Tuning an antibody against an Arm DNA-binding domain

A surface that mixes acids, bases and exposed hydrophobic groups poses an awkward chemical problem: a binder must cover the greasy parts while compensating any charge it takes away from water. The target here, an Arm DNA-binding domain-containing protein from Phocaeicola sartorii, offered such a surface to an antibody Fv. All structures and binding effects were predicted, not measured, and could be mistaken.

Target sequence: MATVNFYLDTRRAKANNKYPIKLRIQHESKLLLSTGFDSTIEAWDGSCYNKKEPNYKYKNAALRNIFVAVEN

Starting antibody: VH: QVQLQQSGAELVRPGTSVKVSCKASGYTFTDYTMQWIKQRPGQGLEWIGVIYISDGDADYNANFKGKATLTADKSSSIVYMQLSSLTSDDSAVYFCARRSIETNNALDYWGQGTTLTVSS VL: DVVMTQTPLSLPVSLGDQASISCSSSQSLDGFMGFGNLHWYLQKPGQSPKLLIYKVSNRASGVPDRFSGSGSGTYFTLKISRVEAEDLGVYFCSQSRNGKYTFGGGTKLEIK

Folding the sequences together gives this model.
């Protein structure tokens, strides 16, 4: 079974100190996919948004749907 | 190099308030949160709360609501924790600590600790 | 709140022994918001805690390879393959789910 997680890619900011959220898929090798989401460092709790992100509950639900779809 | 330098030991009487400081250097202060951790003598670690430096908002462990107040001074890169209505149960070492995104919220840098003794 | 329980509370060893410390969580640390939220700290006598292992199994910078972490779900283990004098102190596991921290009660690694 593959290991799947979101992470904040802090190597380069896009704009306004926002960084892209990537999806890491690890099986025998690592695959990194863009999610189209971004976050500041302060608003990202390592695996999901916190309250500093506008509409964070809705956005986390969207990320959860991606997570479930990829995991299966 | 990231460094968190805390204010010195405090000896105070019950019923008073105290304010502990944590000066941050070596990183962009406003990009990160700051956590506060309590350690009573010979015991484990208890999370007090977090301050979001960008807007000064804070969240607290339920056990510390009404006890602890977190504030920050962006211009000096200092976080403060005020403890009110002190009792002997507040005697502890208090740490500030920074969380790291790359470590999934692990506390990657800690201050040296501030010892608070509440004594009549 | 996620309750973290460590065993043993005290672990006497001889230098060169293998040591094993267990940490369990009251909720699973797998899945979307739980992944990688288990960390280990070492507090040497007279010092502040220092990050030892993050995301279950990743060693922090400068941590020797005799330290290893493993586990998933609700059960996690820290192992030291050959204990050295510098390894003595109190080990804490922690979880960071939803940006809130809880810590295990600590395991004191000490010489027999």
């Amino acid at each position: 079974m593959a290991t799947v997680n979101f992470y904040l890619d802090t190597r380069r900011a896009k704009a306004n100190n926002k960084y892209p959220i990537k999806l890491r898929i690890q099986h025998e090798s690592k695959l990194l996919l863009s999610t189209g989401f971004d976050s500041t460092i302060e608003a990202w709790d390592g695996s999901c948004y916190n309250k500093k992100e506008p509409n964070y509950k809705y956005k986390n639900a969207a990320l959860r749907n991606i997570f479930v779809a990829v995991e299966n | 190099q990231v460094q968190l330098q805390q204010s010195g030991a405090e000896l105070v009487r019950p019923g008073t308030s105290v304010k502990v400081s944590c000066k941050a250097s070596g990183y962009t202060f406003t990009d990160y949160t700051m956590q506060w951790i309590k350690q009573r003598p010979g015991q484990g670690l208890e999370w007090i709360g977090v301050i979001y430096i960008s807007d000064g908002d804070a969240d607290y462990n339920a056990n510390f609501k009404g006890k602890a107040t977190l504030t920050a001074d962006k211009s000096s890169s200092i976080v403060y924790m005020q403890l009110s209505s002190l009792t002997s149960d507040d005697s502890a070492v208090y740490f500030c600590a920074r969380r790291s995104i790359e470590t999934n919220n692990a506390l990657d840098y800690w201050g040296q600790g501030t010892t608070l003794t509440v004594s009549s | 709140d996620v309750v973290m329980t460590q065993t043993p509370l005290s672990l006497p060893v001889s230098l060169g022994d293998q040591a094993s410390i267990s940490c369990s969580s009251s909720q699973s640390l797998d899945g979307f918001m739980g992944f990688g939220n288990l960390h280990w700290y070492l507090q040497k006598p007279g010092q502040s805690p220092k990050l030892l292992i993050y995301k279950v199994s990743n060693r922090a910078s400068g941590v020797p390879d005799r330290f290893s972490g493993s586990g998933s779900g609700t059960y996690f283990t820290l192992k030291i393959s050959r204990v050295e004098a510098e390894d003595l102190g109190v080990y804490f596991c922690s979880q960071s789910r939803n940006g809130k921290y809880t810590f295990g009660g600590g395991t004191k690694l000490e010489i027999k």

Antibody residues are marked HC (heavy chain) or LC (light chain), and unmarked residues belong to the target. Numbering runs sequentially along each chain. Each variant was built on, and compared with, the best design so far, called the template.

1. HC Ile101Val came with LC Met33Glu. The CDR-H3 isoleucine had packed against Leu8, Ile41 and Trp44, while the CDR-L1 methionine touched Cys48 and hydrogen-bonded through its backbone to Ser47. In this model, the pair appeared to improve binding, and the variant became the template. Valine kept the same neighbours, and glutamate kept the backbone bond while adding a salt bridge to Arg64. That charge pairing may have helped, though neither substitution was tested alone.

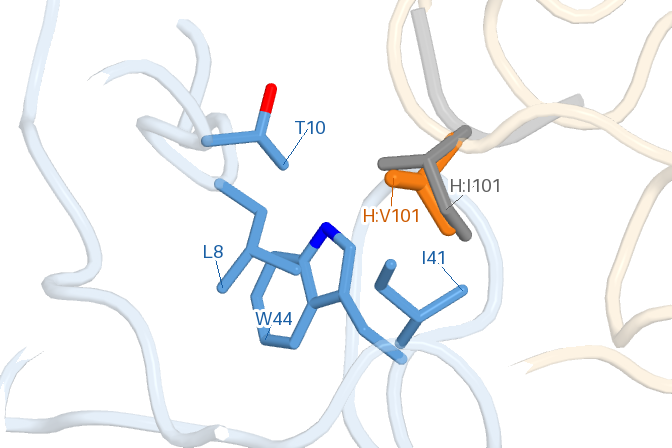
HC Ile101Val beside Leu8, Thr10, Ile41 and Trp44, with the old side chain gray, the new one orange and target residues blue. Each close-up shows one of several predicted models, with close polar atoms joined by dashes; the text goes by what most predictions agree on, which may be fewer bonds.

2. LC Phe32Leu and LC Phe35Asp replaced CDR-L1 rings. The first had lain against Phe6, Cys48, Leu63, Arg64 and Phe67, the second against Asn5. The variant was predicted to bind worse. Leucine packed only against Arg64, aspartate scarcely reached Asn5, and LC Glu33 lost its bonds, suggesting that the rings helped seat the loop.

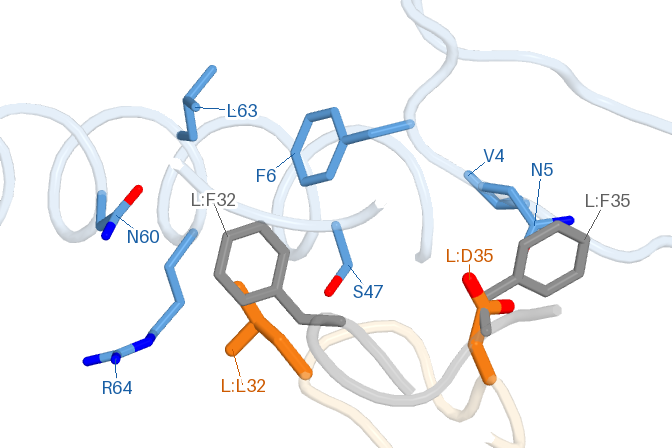
LC Phe32Leu and LC Phe35Asp near Asn5, Phe6, Leu63 and Arg64.

3. LC Gly31Leu was paired with LC Asn98Val in CDR-L3. The glycine had grazed Phe67, and the asparagine Asp45 and Cys48. Predicted binding was far weaker than the template's. No reliable pose emerged, so contacts could not explain why, although replacing glycine can restrict a loop's shape.

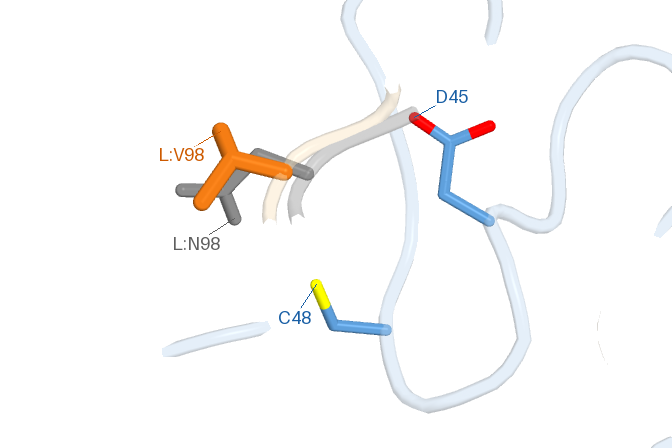
LC Asn98Val near Asp45 and Cys48, laid onto the template's pose.

4. HC Asp31Leu and HC Asp108Ala removed acids. The first, in CDR-H1, had hydrogen-bonded to Asn17; the second, in CDR-H3, had no stable target contact. The model expected improved binding, and this variant became the template. Leucine packed against Asn17, while alanine stayed clear of the target. HC Val101 traded Trp44 for Thr10, HC Asn105 bonded to the Trp44 backbone, and HC Arg99 lost backbone partners at Ile41 and Glu42. A resettling of CDR-H3 may have contributed.

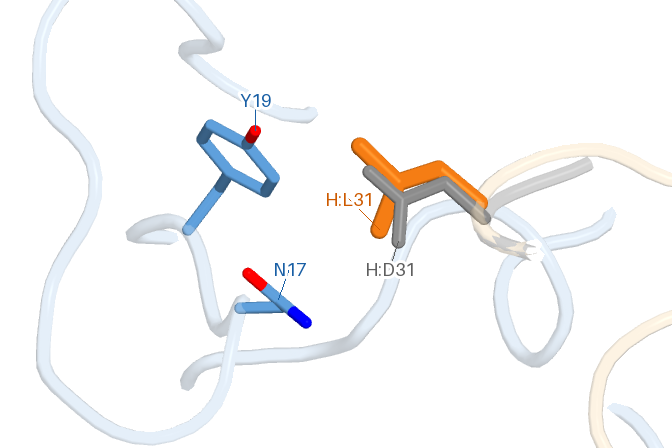
HC Asp31Leu beside Asn17 and Tyr19.

5. HC Ser54Trp and HC Val101Leu added bulk. The CDR-H2 serine had held Glu42 through both backbone and side chain, and the valine had touched Leu8, Thr10 and Ile41. The predicted effect was a large impairment. Tryptophan kept only the backbone bond, and leucine missed Thr10. Losing a hydroxyl well suited to a carboxylate plausibly contributed.

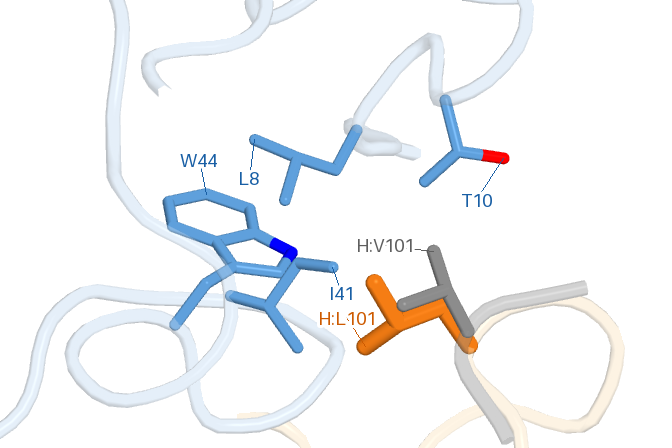
HC Val101Leu among Leu8, Thr10, Ile41 and Trp44.

6. HC Asp59Tyr accompanied LC Gly99Arg. The CDR-H2 aspartate had formed a salt bridge with Lys51, and the CDR-L3 glycine had brushed Asp45. In this model, binding appeared much worse. Tyrosine packed against Lys51 and Lys52, but HC Asp57 lost its bridge to Lys51. Arginine bonded through its backbone to Asp45 yet sat near Lys51, so repulsion likely compounded the lost attraction.

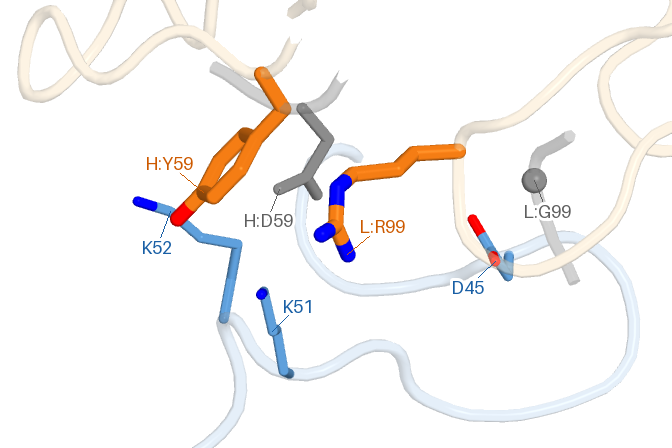
HC Asp59Tyr and LC Gly99Arg near Asp45, Lys51 and Lys52.

7. HC Leu31Val and HC Asp59Ser shortened the side chains that packed against Asn17 and paired with Lys51, respectively. The variant was expected to bind worse. Valine only skimmed Asn17, Ile41 and Glu42, while serine hydrogen-bonded to Lys51. Either the thinner packing or the missing charge could have been responsible.

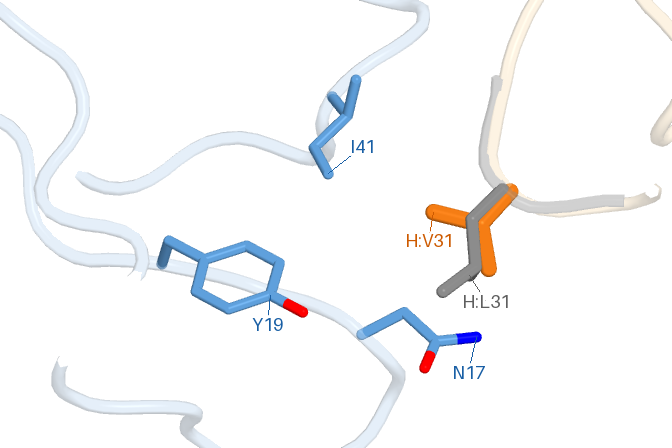
HC Leu31Val near Asn17, Tyr19 and Ile41.

8. LC Phe32Ile removed the ring from the patch around Phe6 and Phe67, while LC Ser96Phe replaced a CDR-L3 residue that had grazed Asp45. The modelled variant seemed to bind less strongly than the template. Isoleucine no longer packed against Phe6, Cys48 or Leu63, and LC Glu33 lost its bond to Ser47. The new ring met Asp45, probably a poor partner for a hydrophobic group.

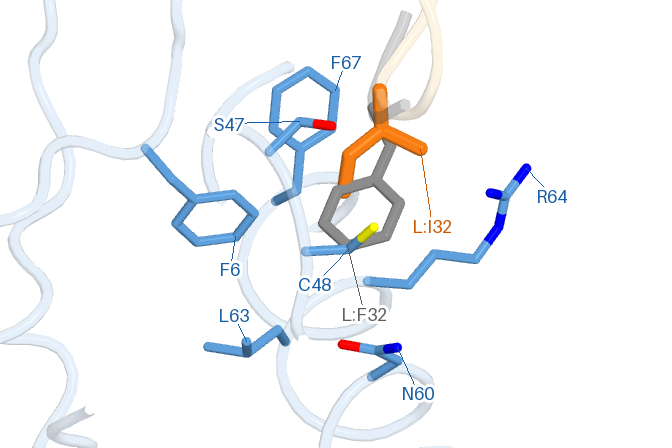
LC Phe32Ile near Phe6, Cys48, Leu63, Arg64 and Phe67.

9. HC Asp59Tyr returned with LC Phe35Gln, replacing the partners of Lys51 and Asn5. The model expected diminished binding. Glutamine bonded to the backbones of Phe6 and Ser47, and HC Tyr52 to Asn50. But the new tyrosine hardly reached the lysines, and HC Asp57 again let go of Lys51. The added hydrogen bonds apparently could not cover the losses.

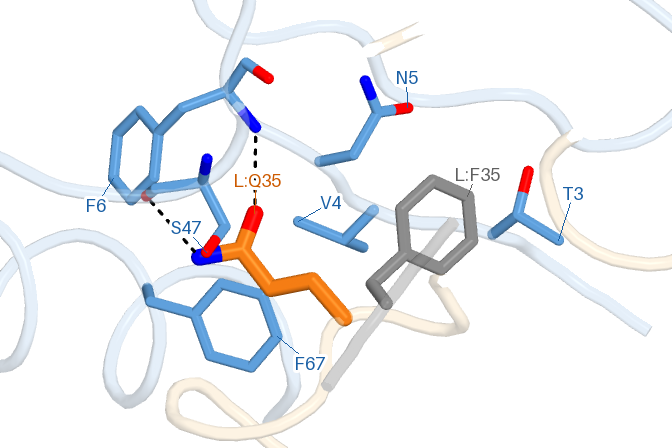
LC Phe35Gln near Asn5, Phe6, Ser47 and Phe67.

10. HC Val101Ile restored the original residue beside Leu8, Thr10 and Ile41, and LC Phe32Leu again replaced the ring beside Phe6. The computed result was a probable impairment. Isoleucine matched valine's contacts, but leucine missed Cys48 and Leu63, and LC Phe35 left Asn5. This hinted that the cost lay in CDR-L1.

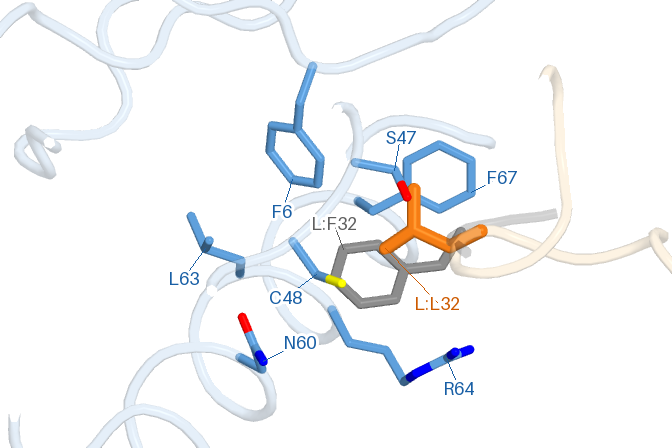
LC Phe32Leu near Phe6, Cys48, Leu63, Arg64 and Phe67.

11. HC Asp55Gly removed a CDR-H2 partner of Lys52, and LC Phe32Tyr added a hydroxyl to the ring on the hydrophobic patch. In this model, the pair appeared to leave binding far worse. Glycine made no lasting contact, and HC Asp57 lost Lys51. Tyrosine gave up Cys48, Leu63 and the backbone bond to Ser47. Both charge pairing and packing seemed to suffer.

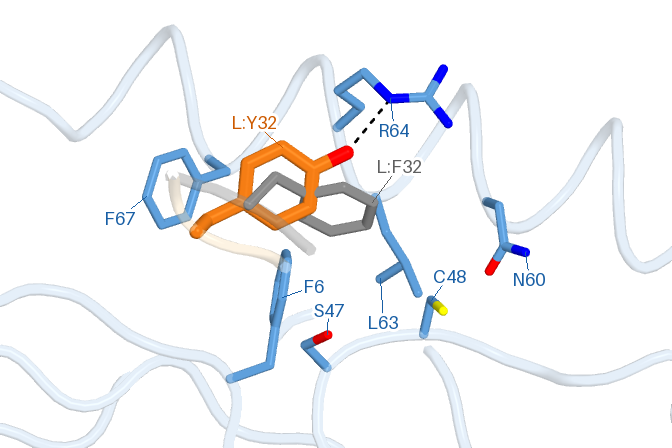
LC Phe32Tyr near Phe6, Ser47, Cys48, Leu63 and Phe67.

12. HC Asp59Ser, at the salt bridge to Lys51, was combined with LC Asn37Thr, where the CDR-L1 asparagine had brushed Ser47. The variant was predicted to bind about equally, and the template stayed. Serine hydrogen-bonded to Lys51, threonine made no stable contact, and HC Arg99 regained the Glu42 backbone. A small polar residue seemed tolerable at HC 59, shifting suspicion in variant 7 toward HC Leu31Val.

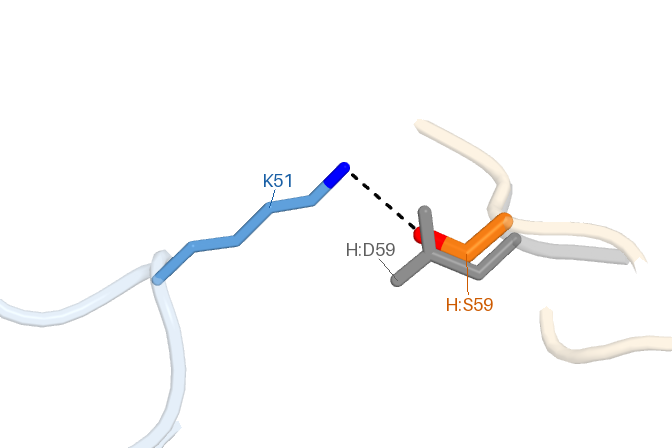
HC Asp59Ser beside Lys51.

13. HC Ile53Glu changed a CDR-H2 residue whose backbone bonded to Glu42, while LC Phe32Leu replaced the ring beside Phe6 and Phe67. Predicted binding was weaker than the template's. Glutamate lost the bond, perhaps repelled by Glu42. Leucine again missed Cys48 and Leu63, and LC Glu33 lost its hold on Ser47.

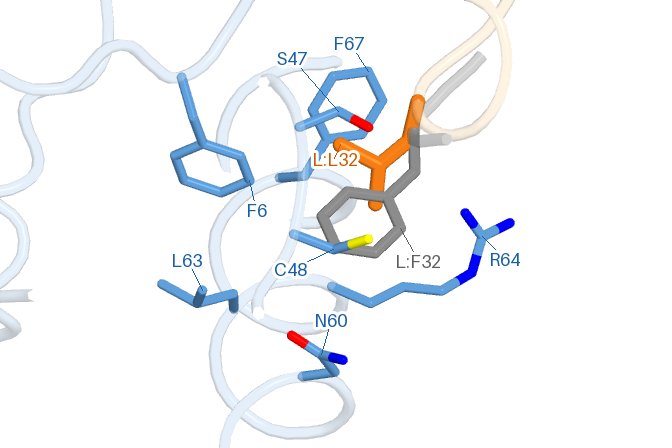
LC Phe32Leu near Phe6, Ser47, Cys48, Leu63 and Phe67.

14. HC Leu31Asp reverted the residue packed against Asn17, alongside LC Lys100Arg at a CDR-L3 position with no stable target contact. The model expected essentially unaltered binding, and neither was kept. Aspartate recovered its hydrogen bond to Asn17, and arginine stayed clear of the target. Asn17 apparently accepted either partner, hinting that HC Asp108Ala mattered more in variant 4.

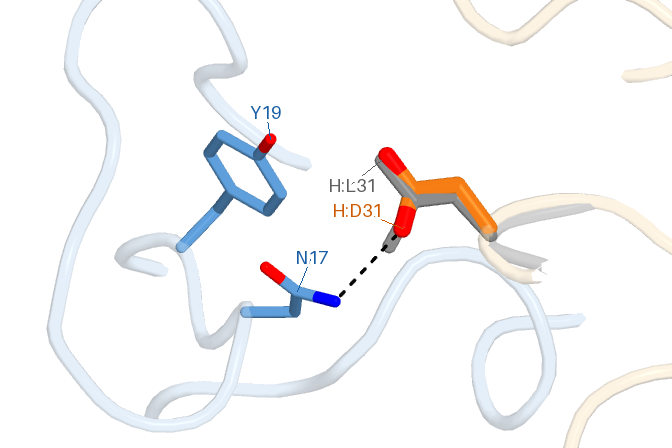
HC Leu31Asp beside Asn17 and Tyr19.

15. HC Tyr32Phe altered a CDR-H1 ring resting on Ile41, and HC Asn105Tyr replaced the residue bonded to the Trp44 backbone. The prediction was a probable wash, so the template stood. Phenylalanine still met Ile41. Tyrosine bonded to the Ile41 backbone and covered Trp44, Asp45 and Gly46, but HC Val101 lost Leu8. Gains and losses may have cancelled.

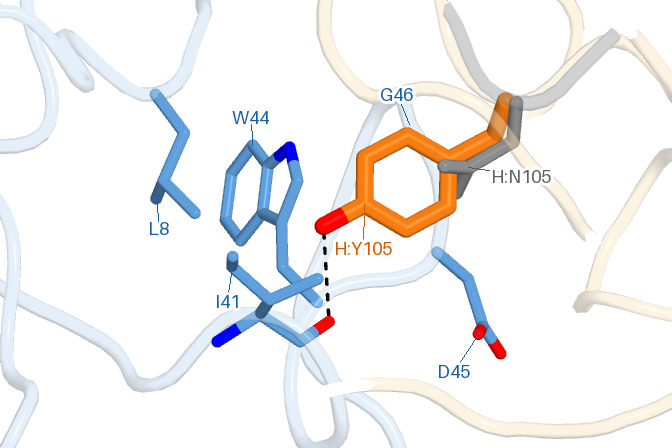
HC Asn105Tyr near Leu8, Ile41, Trp44, Asp45 and Gly46.

16. HC Asp55Asn neutralised a partner of Lys52, and LC Phe35Pro replaced the ring against Asn5. In this model, binding appeared worse. Proline packed against Ser47 instead, asparagine found no lasting partner, and HC Asp57 lost Lys51. Since asparagine resembles aspartate in shape, the charge at HC 55 probably mattered.

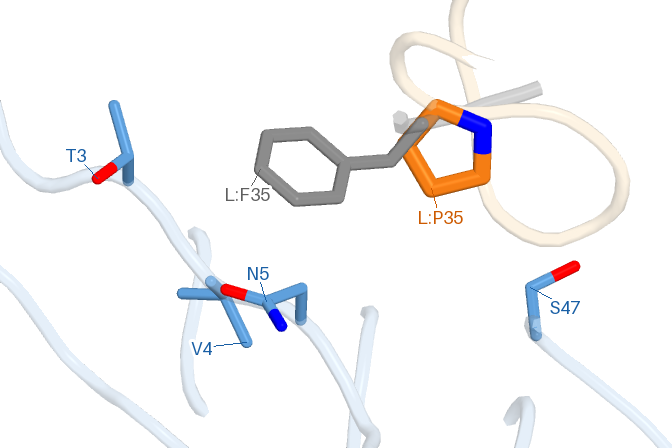
LC Phe35Pro near Thr3, Val4, Asn5 and Ser47.

17. HC Asp55Leu and HC Asp57Asn removed acids that had paired with Lys52 and, in the latter case, Lys51 too. The variant was predicted to bind far worse. No dependable pose was found, but depriving the lysines of these counter-charges was a plausible cause.

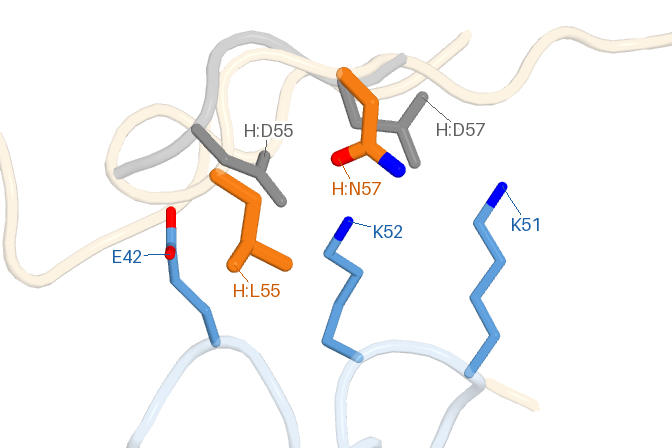
HC Asp55Leu and HC Asp57Asn near Glu42, Lys51 and Lys52, laid onto the template's pose.

18. HC Val101Leu came with LC Glu33Phe. Valine had touched Leu8, Thr10 and Ile41, and glutamate had bonded to Ser47 and Arg64. The modelled variant seemed to bind less strongly than the template. Leucine reached only Ile41. The new ring covered Phe6, Cys48, Leu63, Arg64 and Phe67, but the salt bridge vanished and LC Phe32 lost its bond to Ser47. The neighbouring rings may have competed for one patch.

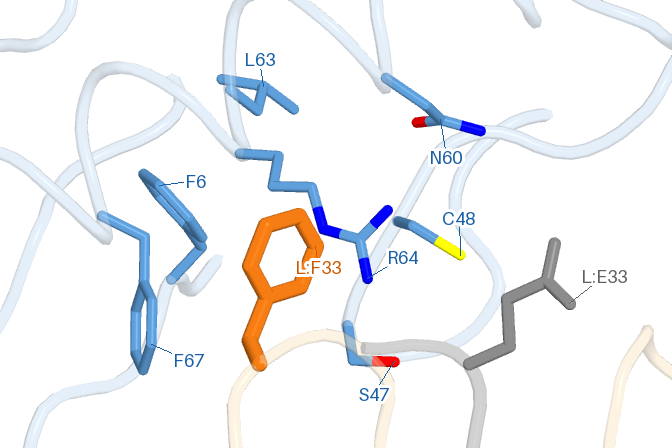
LC Glu33Phe near Phe6, Ser47, Leu63, Arg64 and Phe67, with the template laid onto the new pose.

The best design was variant 4, carrying HC Asp31Leu, HC Ile101Val, HC Asp108Ala and LC Met33Glu. It was predicted to bind far better than the starting antibody, with moderate confidence in its modelled interface.

Final antibody: VH: QVQLQQSGAELVRPGTSVKVSCKASGYTFTLYTMQWIKQRPGQGLEWIGVIYISDGDADYNANFKGKATLTADKSSSIVYMQLSSLTSDDSAVYFCARRSVETNNALAYWGQGTTLTVSS VL: DVVMTQTPLSLPVSLGDQASISCSSSQSLDGFEGFGNLHWYLQKPGQSPKLLIYKVSNRASGVPDRFSGSGSGTYFTLKISRVEAEDLGVYFCSQSRNGKYTFGGGTKLEIK

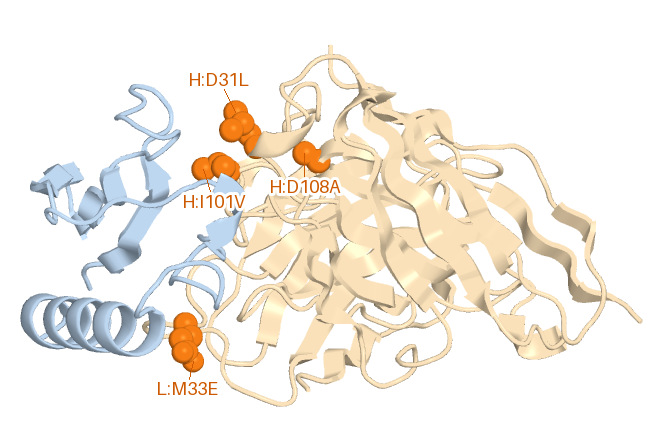
The final complex, with the target pale blue, the antibody pale orange and side chains differing from the start as orange spheres.

Because substitutions came in pairs, the lessons for individual positions remain inferences. The predictions favored phenylalanine at LC 32, spanning Phe6, Cys48, Leu63, Arg64 and Phe67, supported by glutamate at LC 33 for Arg64 and phenylalanine at LC 35 for Asn5. They favored aspartates at HC 55 and HC 57 facing Lys51 and Lys52, with aspartate or serine at HC 59. Glu42 suited a small hydrogen-bond donor at HC 54, and the surface around Leu8 and Ile41 suited a beta-branched hydrophobe such as valine at HC 101. HC Arg99 supplied the counter-charge for Asp45, while HC 31, HC 32 and HC 105 allowed some latitude.

The changes to avoid, by these predictions, were stripping the CDR-L1 rings, neutralising HC 55, placing leucine at HC 101, and bringing like charges up to Lys51 or Glu42.